# A minibinder against the Mesorhizobium toxin CcdB

## The starting design

The starting design was a 91-residue minibinder that lay against the toxin CcdB from Mesorhizobium through its second and third helices.

Target sequence: MARYDVFAGRVEGSYLLDVQSDLLDDFKTRVVIPLLPITMTPPPMRKLHPILEINGRKLIMATHLIATVPAKELGESRLNITRHHDDIVAALDMLFQGF

Starting binder sequence: SKEEEKKAARKELEKLFDKMEKKIDKFKFKDKELKKIAKAQLSAQKKLNFKMFEHLKENGGDNFPKYAKTYLLMVEERLDFQFLAIKELNS

Modelled complex:
Amino acid sequence: MARYDVFAGRVEGSYLLDVQSDLLDDFKTRVVIPLLPITMTPPPMRKLHPILEINGRKLIMATHLIATVPAKELGESRLNITRHHDDIVAALDMLFQGF
Amino acid sequence: SKEEEKKAARKELEKLFDKMEKKIDKFKFKDKELKKIAKAQLSAQKKLNFKMFEHLKENGGDNFPKYAKTYLLMVEERLDFQFLAIKELNS
């Protein structure tokens, strides 16, 4: 299980993005953020809700719904989106620091 | 009416947070610091999600009922995850 792994979410069509540092891989919990299809939510708030293109689909990162979850609640990793690092970090900065 | 739908959805959001507050209050924590952190995180999440709900009301238009349904499901999922994590960390 690695940072920026993507798992299936509980809501149909949604996913969970693992944003936890690899230095914490031994923890029994992971920090995750939902990814939602752009058709399921109103237009995003800039920077806080980046639109990420993943396998030809546009997904909104619902950063305000950040959660800690037991690692055993996550299934198999579907893919890894390390290429979106800059957008993900900017969203986390917006959540925690407001800029 | 559209206003009644917005009020009903807001009431459902309140119920989700009220339910979680009660679950945390009733849960027997082994660690007082974990309880303190859980309550602080829930309080911050409540404030943030009510602000996001206002954004949803202002920007949902005719799609507000559909967007609100999805939003409430996602908040419920987030709260369920928090409680599962509390149980894991308390064990």

Helix 2 rested on target P42, P43, M45 and H64. Helix 3 ran from target M40, past R10 and the strand spanning A67 to P70, to K28 and K72. All structures and binding effects here were predicted by computation, and none was measured in an experiment.

Every replacement was in the binder. Each trial started from, and was compared with, the best design up to that point, called the parent sequence.

## Along helices 2 and 3

Trial 1 combined L48→G + Y67→K + Y71→I. Binder L48 had rested on target H64, Y71 had grazed it, and Y67 had covered target M40, T41 and P42. The set was predicted to be strongly unfavorable for binding and was dropped. No reliable bound arrangement emerged. Glycine removes a side chain and tends to weaken a helix, while lysine brought charge to a largely nonpolar patch, so either could have contributed.

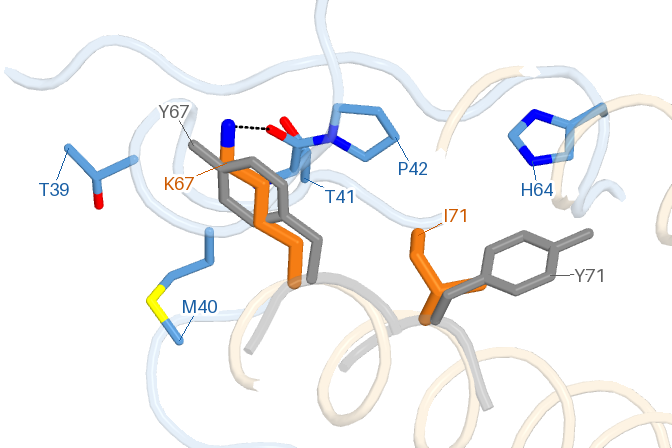
Y67→K and Y71→I near target M40, T41, P42 and H64, with old side chains in gray, new ones in orange and target residues in blue. Each close-up shows one of several predicted models, with close polar atoms joined by dashes; the text follows the consensus of the predictions, so the two can differ.

Trial 2 made F81→M + L89→V. Binder F81 had sat among target R10, L16, A67 and V69, and L89 against target T29. Predicted affinity came out behind that of the parent sequence. M81 kept target L16 and V69 and reached V32 but lost R10 and A67, while V89 held no lasting contact. Losing the broad ring, the longer leucine or both probably thinned the packing.

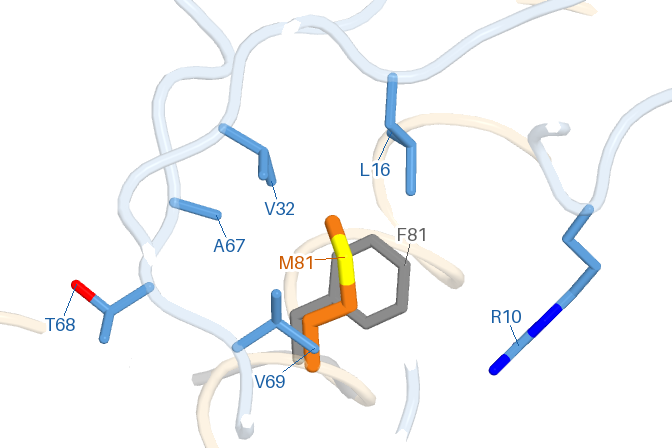
F81→M among target R10, L16, V32, A67 and V69.

Trial 3 tested A85→V, where the alanine had touched target T68. Predicted affinity fell sharply. Valine touched target V69 and P70 as well, but binder L48 left target H64 and binder E88 left target K28. A branched side chain probably crowded this close approach and shifted the binder.

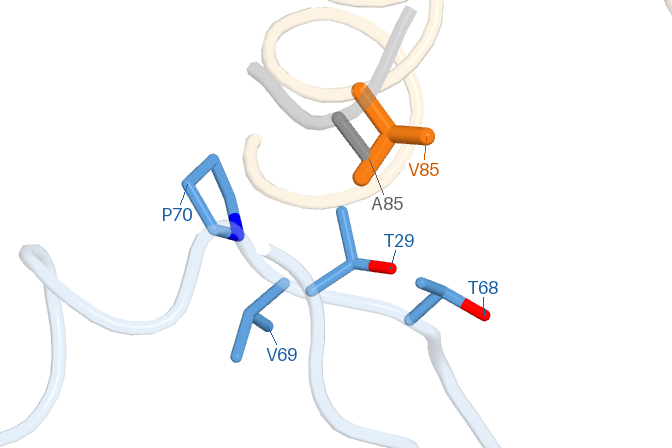
A85→V beside target T68, V69 and P70.

Trial 4 brought together L56→M + Y71→F + M74→E. Binder L56 had touched target P42, Y71 had brushed target H64, and M74 had lain against target V11, P34 and L36. With these applied, predicted binding was greatly reduced. M56 and F71 behaved much like their predecessors, while E74 touched target L36 and L65. Binder E77 and R78 lost their hydrogen bonds to the target backbone. An unpaired charge in nonpolar surroundings was a plausible cost, though it was not tested alone.

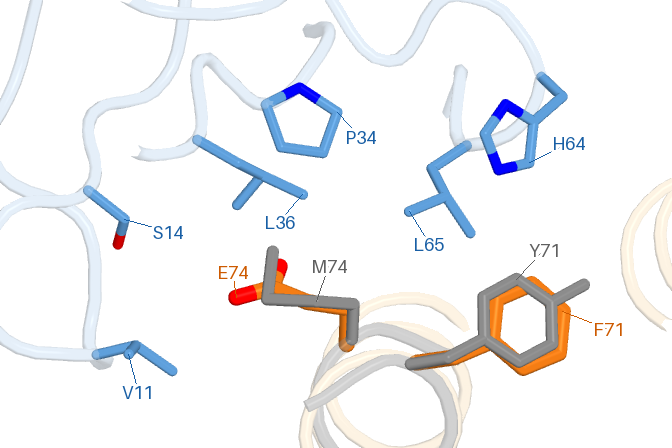
M74→E and Y71→F near target V11, P34, L36, H64 and L65.

## Around target M40 and R10

Trial 5 paired K66→F + Y67→L. Binder K66 had only skimmed target T39, while Y67 had covered target M40 through P42. Given this pair, the binder was expected to bind better, and the variant became the parent sequence. F66 and L67 both met target M40, L67 also kept T41, and binder H55 and N59 gained contact with target P42 and P43, respectively. The nonpolar pair may have suited the methionine while letting helix 2 settle against the prolines.

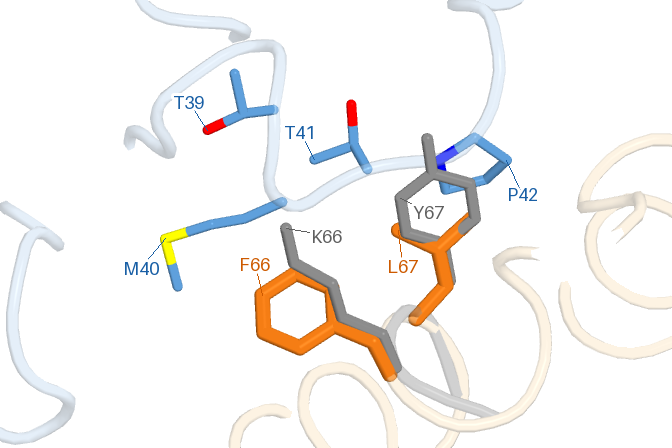
K66→F and Y67→L beside target T39, M40, T41 and P42.

Trial 6 tried F81→W, at the ring lying among target R10, L16, A67 and V69. The variant was predicted to bind more loosely and was set aside. Tryptophan kept target R10 and V69 but traded L16 and A67 for E73, and binder E77 lost its hydrogen bond to the target R10 backbone. The double ring seemed too large to sit where phenylalanine had.

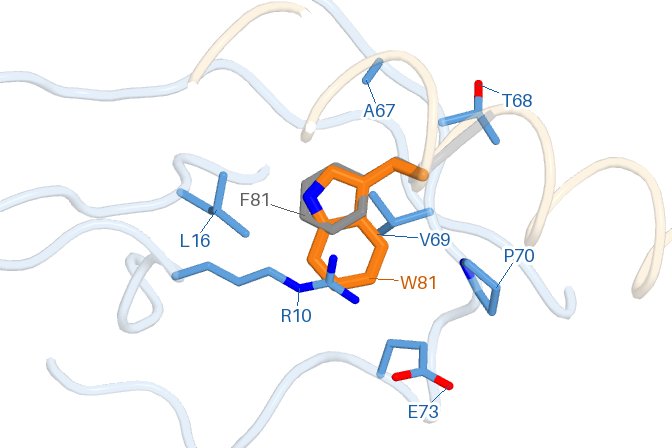
F81→W among target R10, L16, A67, V69 and E73.

Trial 7 combined H55→F + M74→Q + E77→D. Binder H55 had touched target P42 and M45 and hydrogen-bonded to the P43 backbone. M74 had contacted target V11, P34, L36 and L65, and E77 had leaned on target R10 and bonded to its backbone. The combination was computed to be highly unfavorable for binding. No dependable complex was obtained, leaving the cause open, although phenylalanine could not have supplied the histidine's hydrogen bond.

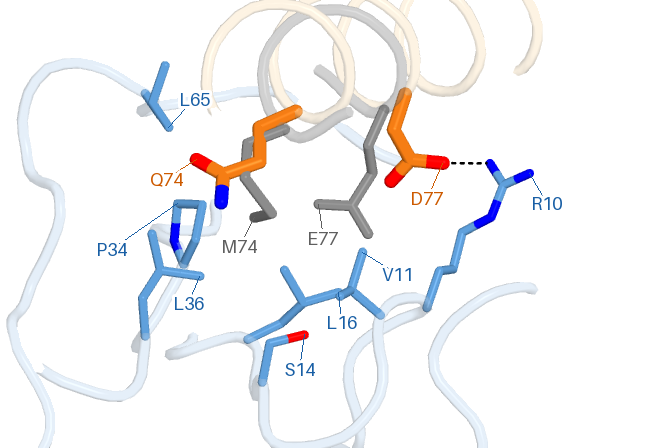
M74→Q and E77→D near target R10, V11, P34, L36 and L65.

Trial 8 made E77→I + F81→T. Both old residues had touched target R10, E77 with a hydrogen bond to its backbone, and F81 had also reached target L16, A67 and V69. Predicted affinity came out far behind that of the parent sequence, and the binder could not be placed with confidence. Threonine was probably too small to fill the ring's space, but the two effects were not separated.

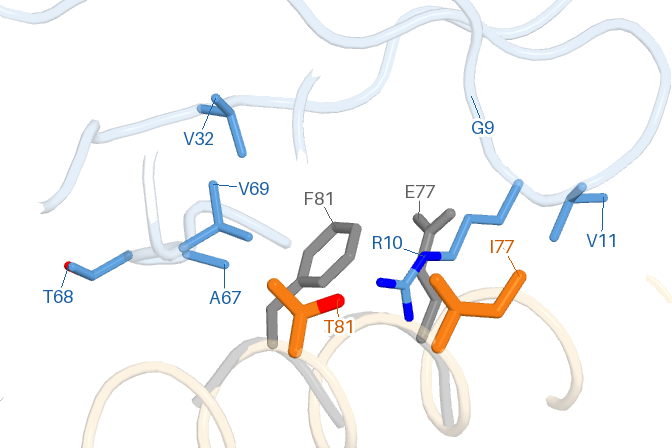
E77→I and F81→T, overlaid on the parent sequence's pose, near target R10, V11, A67 and V69.

## The end of helix 3 and the surface around target H64

Trial 9 tested L84→I + L89→D. Binder L84 had rested on target P70 and E73, and L89 on target T29. The affinity prediction went steeply down. I84 kept both partners, but D89 made no persistent contact and binder E88 came away from target K28. The short, charged aspartate may have left the helix end unanchored.

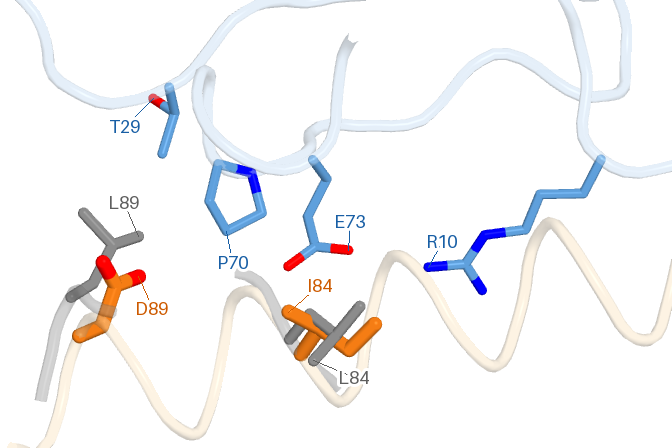
L84→I and L89→D near target T29, P70 and E73.

Trial 10 made the single replacement Q45→E, at a glutamine that had only lightly touched target H64 and I66. With it applied, modelled binding was much reduced. The glutamate formed no stable contact, and so small a change in contacts did not explain the size of the loss. Possibly a negative charge was costly to shield from water here, or the amide's ability to donate a hydrogen bond mattered.

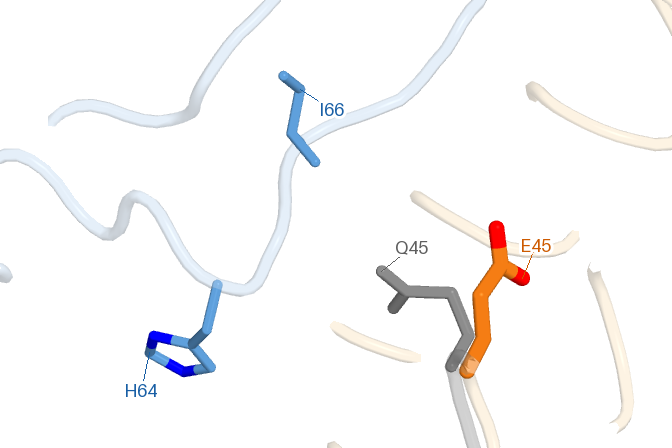
Q45→E beside target H64 and I66.

Trial 11 combined L84→K + E88→R + L89→I. Binder L84 had touched target P70 and E73, and L89 target T29. E88 had lain against target K28 and P70 and formed a salt bridge with K72. Given these replacements, the binder was expected to bind far worse. I89 kept its contact and K84 paired with target E73, but K84 also sat near target R10, and R88 near target K28, with the K72 bridge gone. Repulsion between positive charges probably outweighed the new pairing.

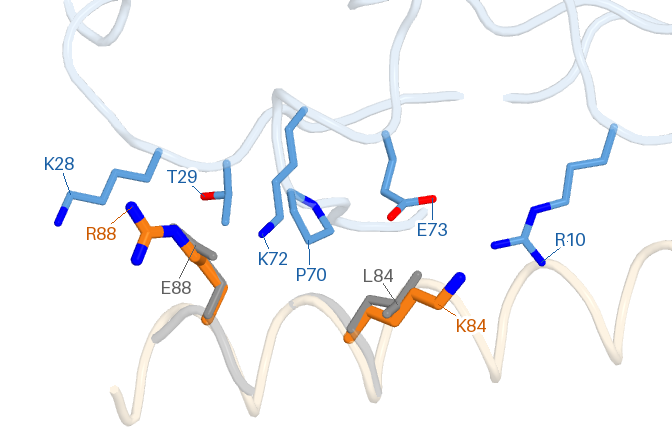
L84→K and E88→R near target R10, K28, P70, K72 and E73.

Trial 12 tested M52→Y, where the methionine had touched target M45 and H64. The variant was predicted to bind more tightly and was adopted as the parent sequence. Tyrosine kept both partners and added target P42 and H49. Its flat ring likely filled the space among the proline and histidines more fully than the slender methionine had.

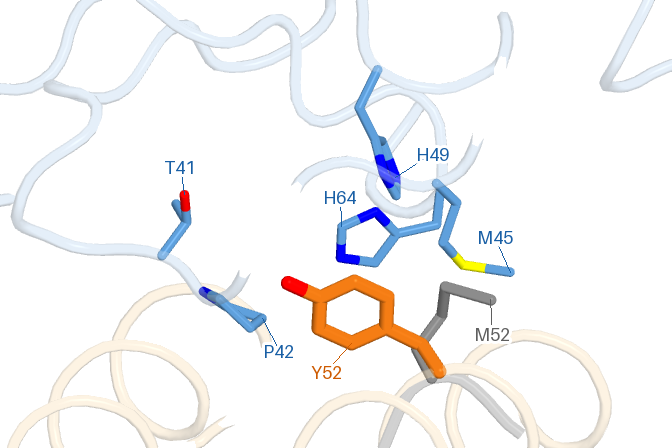
M52→Y among target P42, M45, H49 and H64.

## The aromatic sites and their neighbors

Trial 13 made H55→Y + M74→E + F81→Y. Binder H55 had touched target P42 and M45 and bonded to the P43 backbone. M74 had contacted target V11, P34, L36 and L65, and F81 target R10, L16, A67 and V69. The set was predicted to be about neutral for binding, so the parent sequence stayed. Y55 preserved the hydrogen bond, Y81 touched target V69 and E73, and E74 formed a salt bridge with target R10. That bridge, absent in trial 4, may have made the glutamate tolerable, though the accompanying replacements also differed.

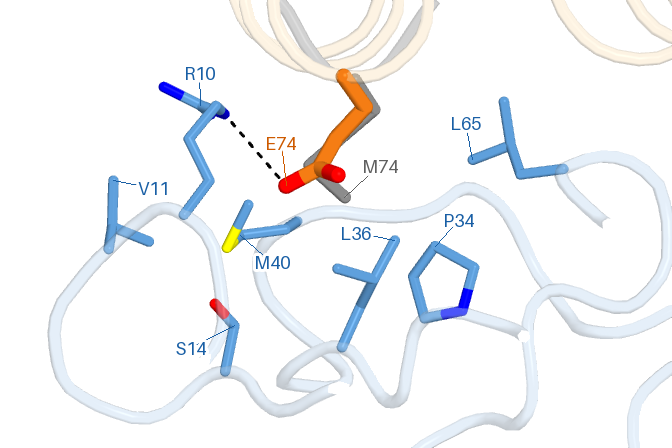
M74→E near target R10, V11, P34 and L36.

Trial 14 combined Y52→E + N59→M + L67→I. Binder Y52 had sat among target P42, M45, H49 and H64, N59 against target P43, and L67 along target M40 through P42. Computed affinity came out far behind that of the parent sequence, with no trustworthy placement. Exchanging the tyrosine ring for a charge was a likely contributor, given trial 12.

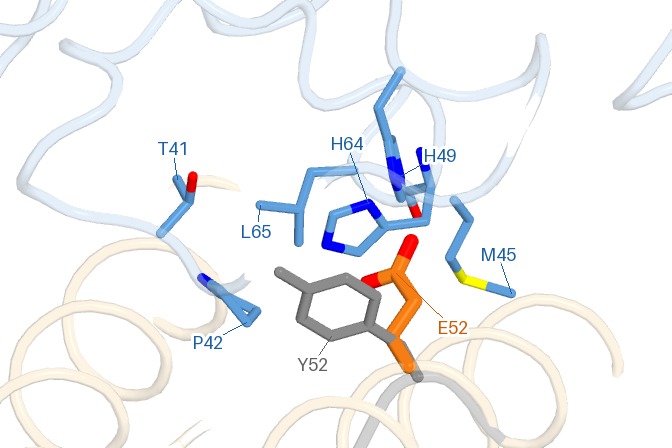
Y52→E, overlaid on the parent sequence's pose, among target P42, M45, H49 and H64.

Trial 15 tried Y52→I + F81→S + E88→I. Binder Y52 had filled the site by target P42 and H64, F81 the site by target L16 and V69, and E88 had paired with target K72. Predicted affinity dropped heavily, and no convincing complex formed. Two rings and a salt bridge were removed together, so the loss could not be assigned to any one.

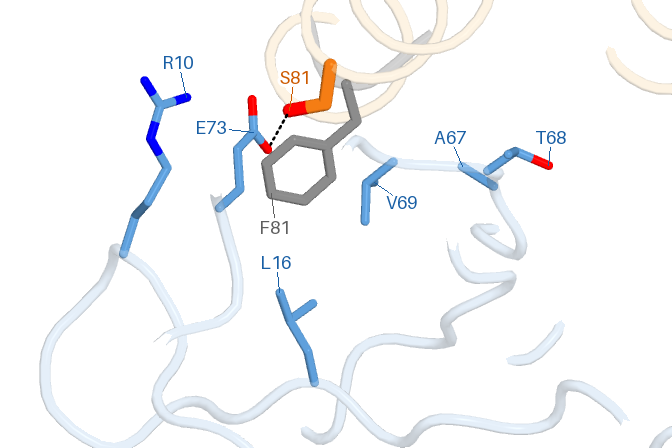
F81→S near target R10, L16, A67 and V69.

Trial 16 made T70→V + E77→I + F81→Y. Binder T70 had touched target M40, E77 had lain on target R10 and bonded to its backbone, and F81 had contacted target R10, L16, A67 and V69. With these applied, predicted binding was enhanced, and the variant became the parent sequence. V70 stayed on target M40, I77 lay against target R10 without the hydrogen bond, and Y81 touched target R10, L16 and V69. Binder L73 gained target V11 and binder R78 gained target A67. Added nonpolar packing may have helped, though no replacement was isolated. Since E77→I was accommodated here, the threonine became the likelier problem in trial 8.

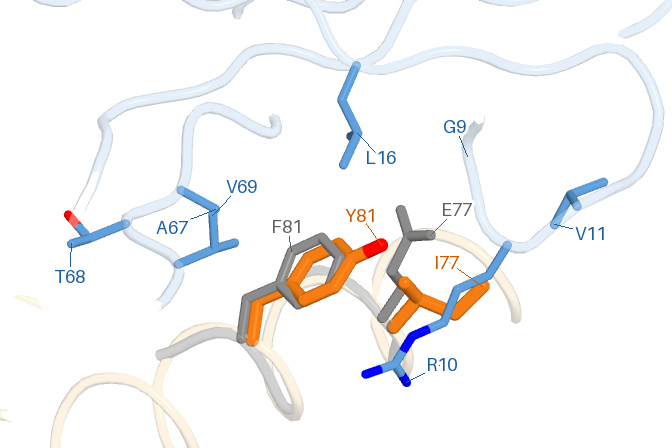
E77→I and F81→Y near target R10, V11, L16 and V69.

Trial 17 combined F66→Y + L84→F + E88→Q. Binder F66 had by then only grazed target T39 and M40, and L84 had rested on target P70 and E73. E88 had touched target K28 and P70, with a backbone hydrogen bond to K28 and a salt bridge to K72. Given this set, the binder was expected to bind much worse, and it was dropped. Its position was too uncertain to read contacts from, but the lost charge at 88 and extra bulk at 84 were both plausible causes.

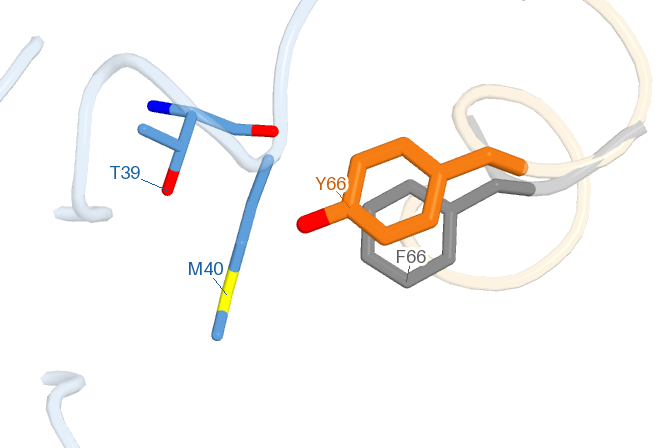
F66→Y, overlaid on the parent sequence's pose, beside target T39 and M40.

## The whole interface

The best design came from trial 16 and carried M52→Y + K66→F + Y67→L + T70→V + E77→I + F81→Y. It was predicted to bind far better than the starting design, with a confidently modelled interface.

Final binder sequence: SKEEEKKAARKELEKLFDKMEKKIDKFKFKDKELKKIAKAQLSAQKKLNFKYFEHLKENGGDNFPFLAKVYLLMVEIRLDYQFLAIKELNS

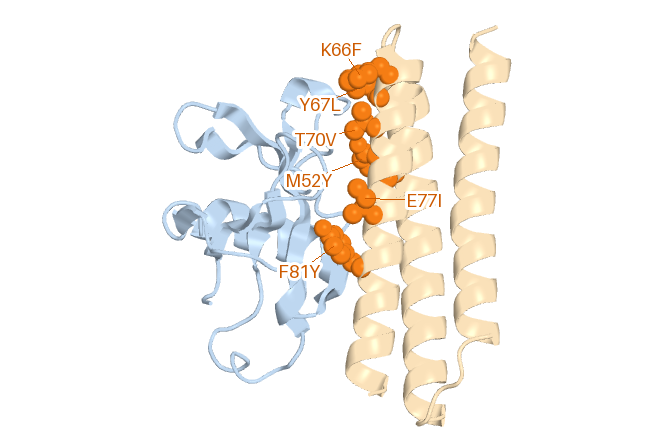
The final complex, with the target in pale blue, the binder in pale orange and side chains that differ from the start as orange spheres.

On helix 2, the predictions favored tyrosine at binder position 52, among target P42, H49 and H64, and glutamine over glutamate at 45. They were consistent with keeping a hydrogen bond donor at 55 for the target P43 backbone. Around target M40 they favored nonpolar side chains, with F66, L67 and V70 each introduced as part of a group.

In the middle of helix 3, they favored a single aromatic ring at 81, against target R10, L16 and V69. Tryptophan was predicted to bind worse, as was every variant with a nonaromatic residue there. The best design also had M74 on target V11, P34 and L36, and I77 and D80 on target R10, the latter through a salt bridge. Binder R78 bonded to the target I66 backbone, although neither it nor D80 was varied.

At the helix end, the predictions favored the small alanine at 85 and, on evidence from combined replacements only, leucines at 84 and 89 and glutamate at 88 facing target K28 and K72. They argued against crowding the target strand at T68, leaving charges unpaired on nonpolar surfaces, and placing positive side chains beside target R10 and K28.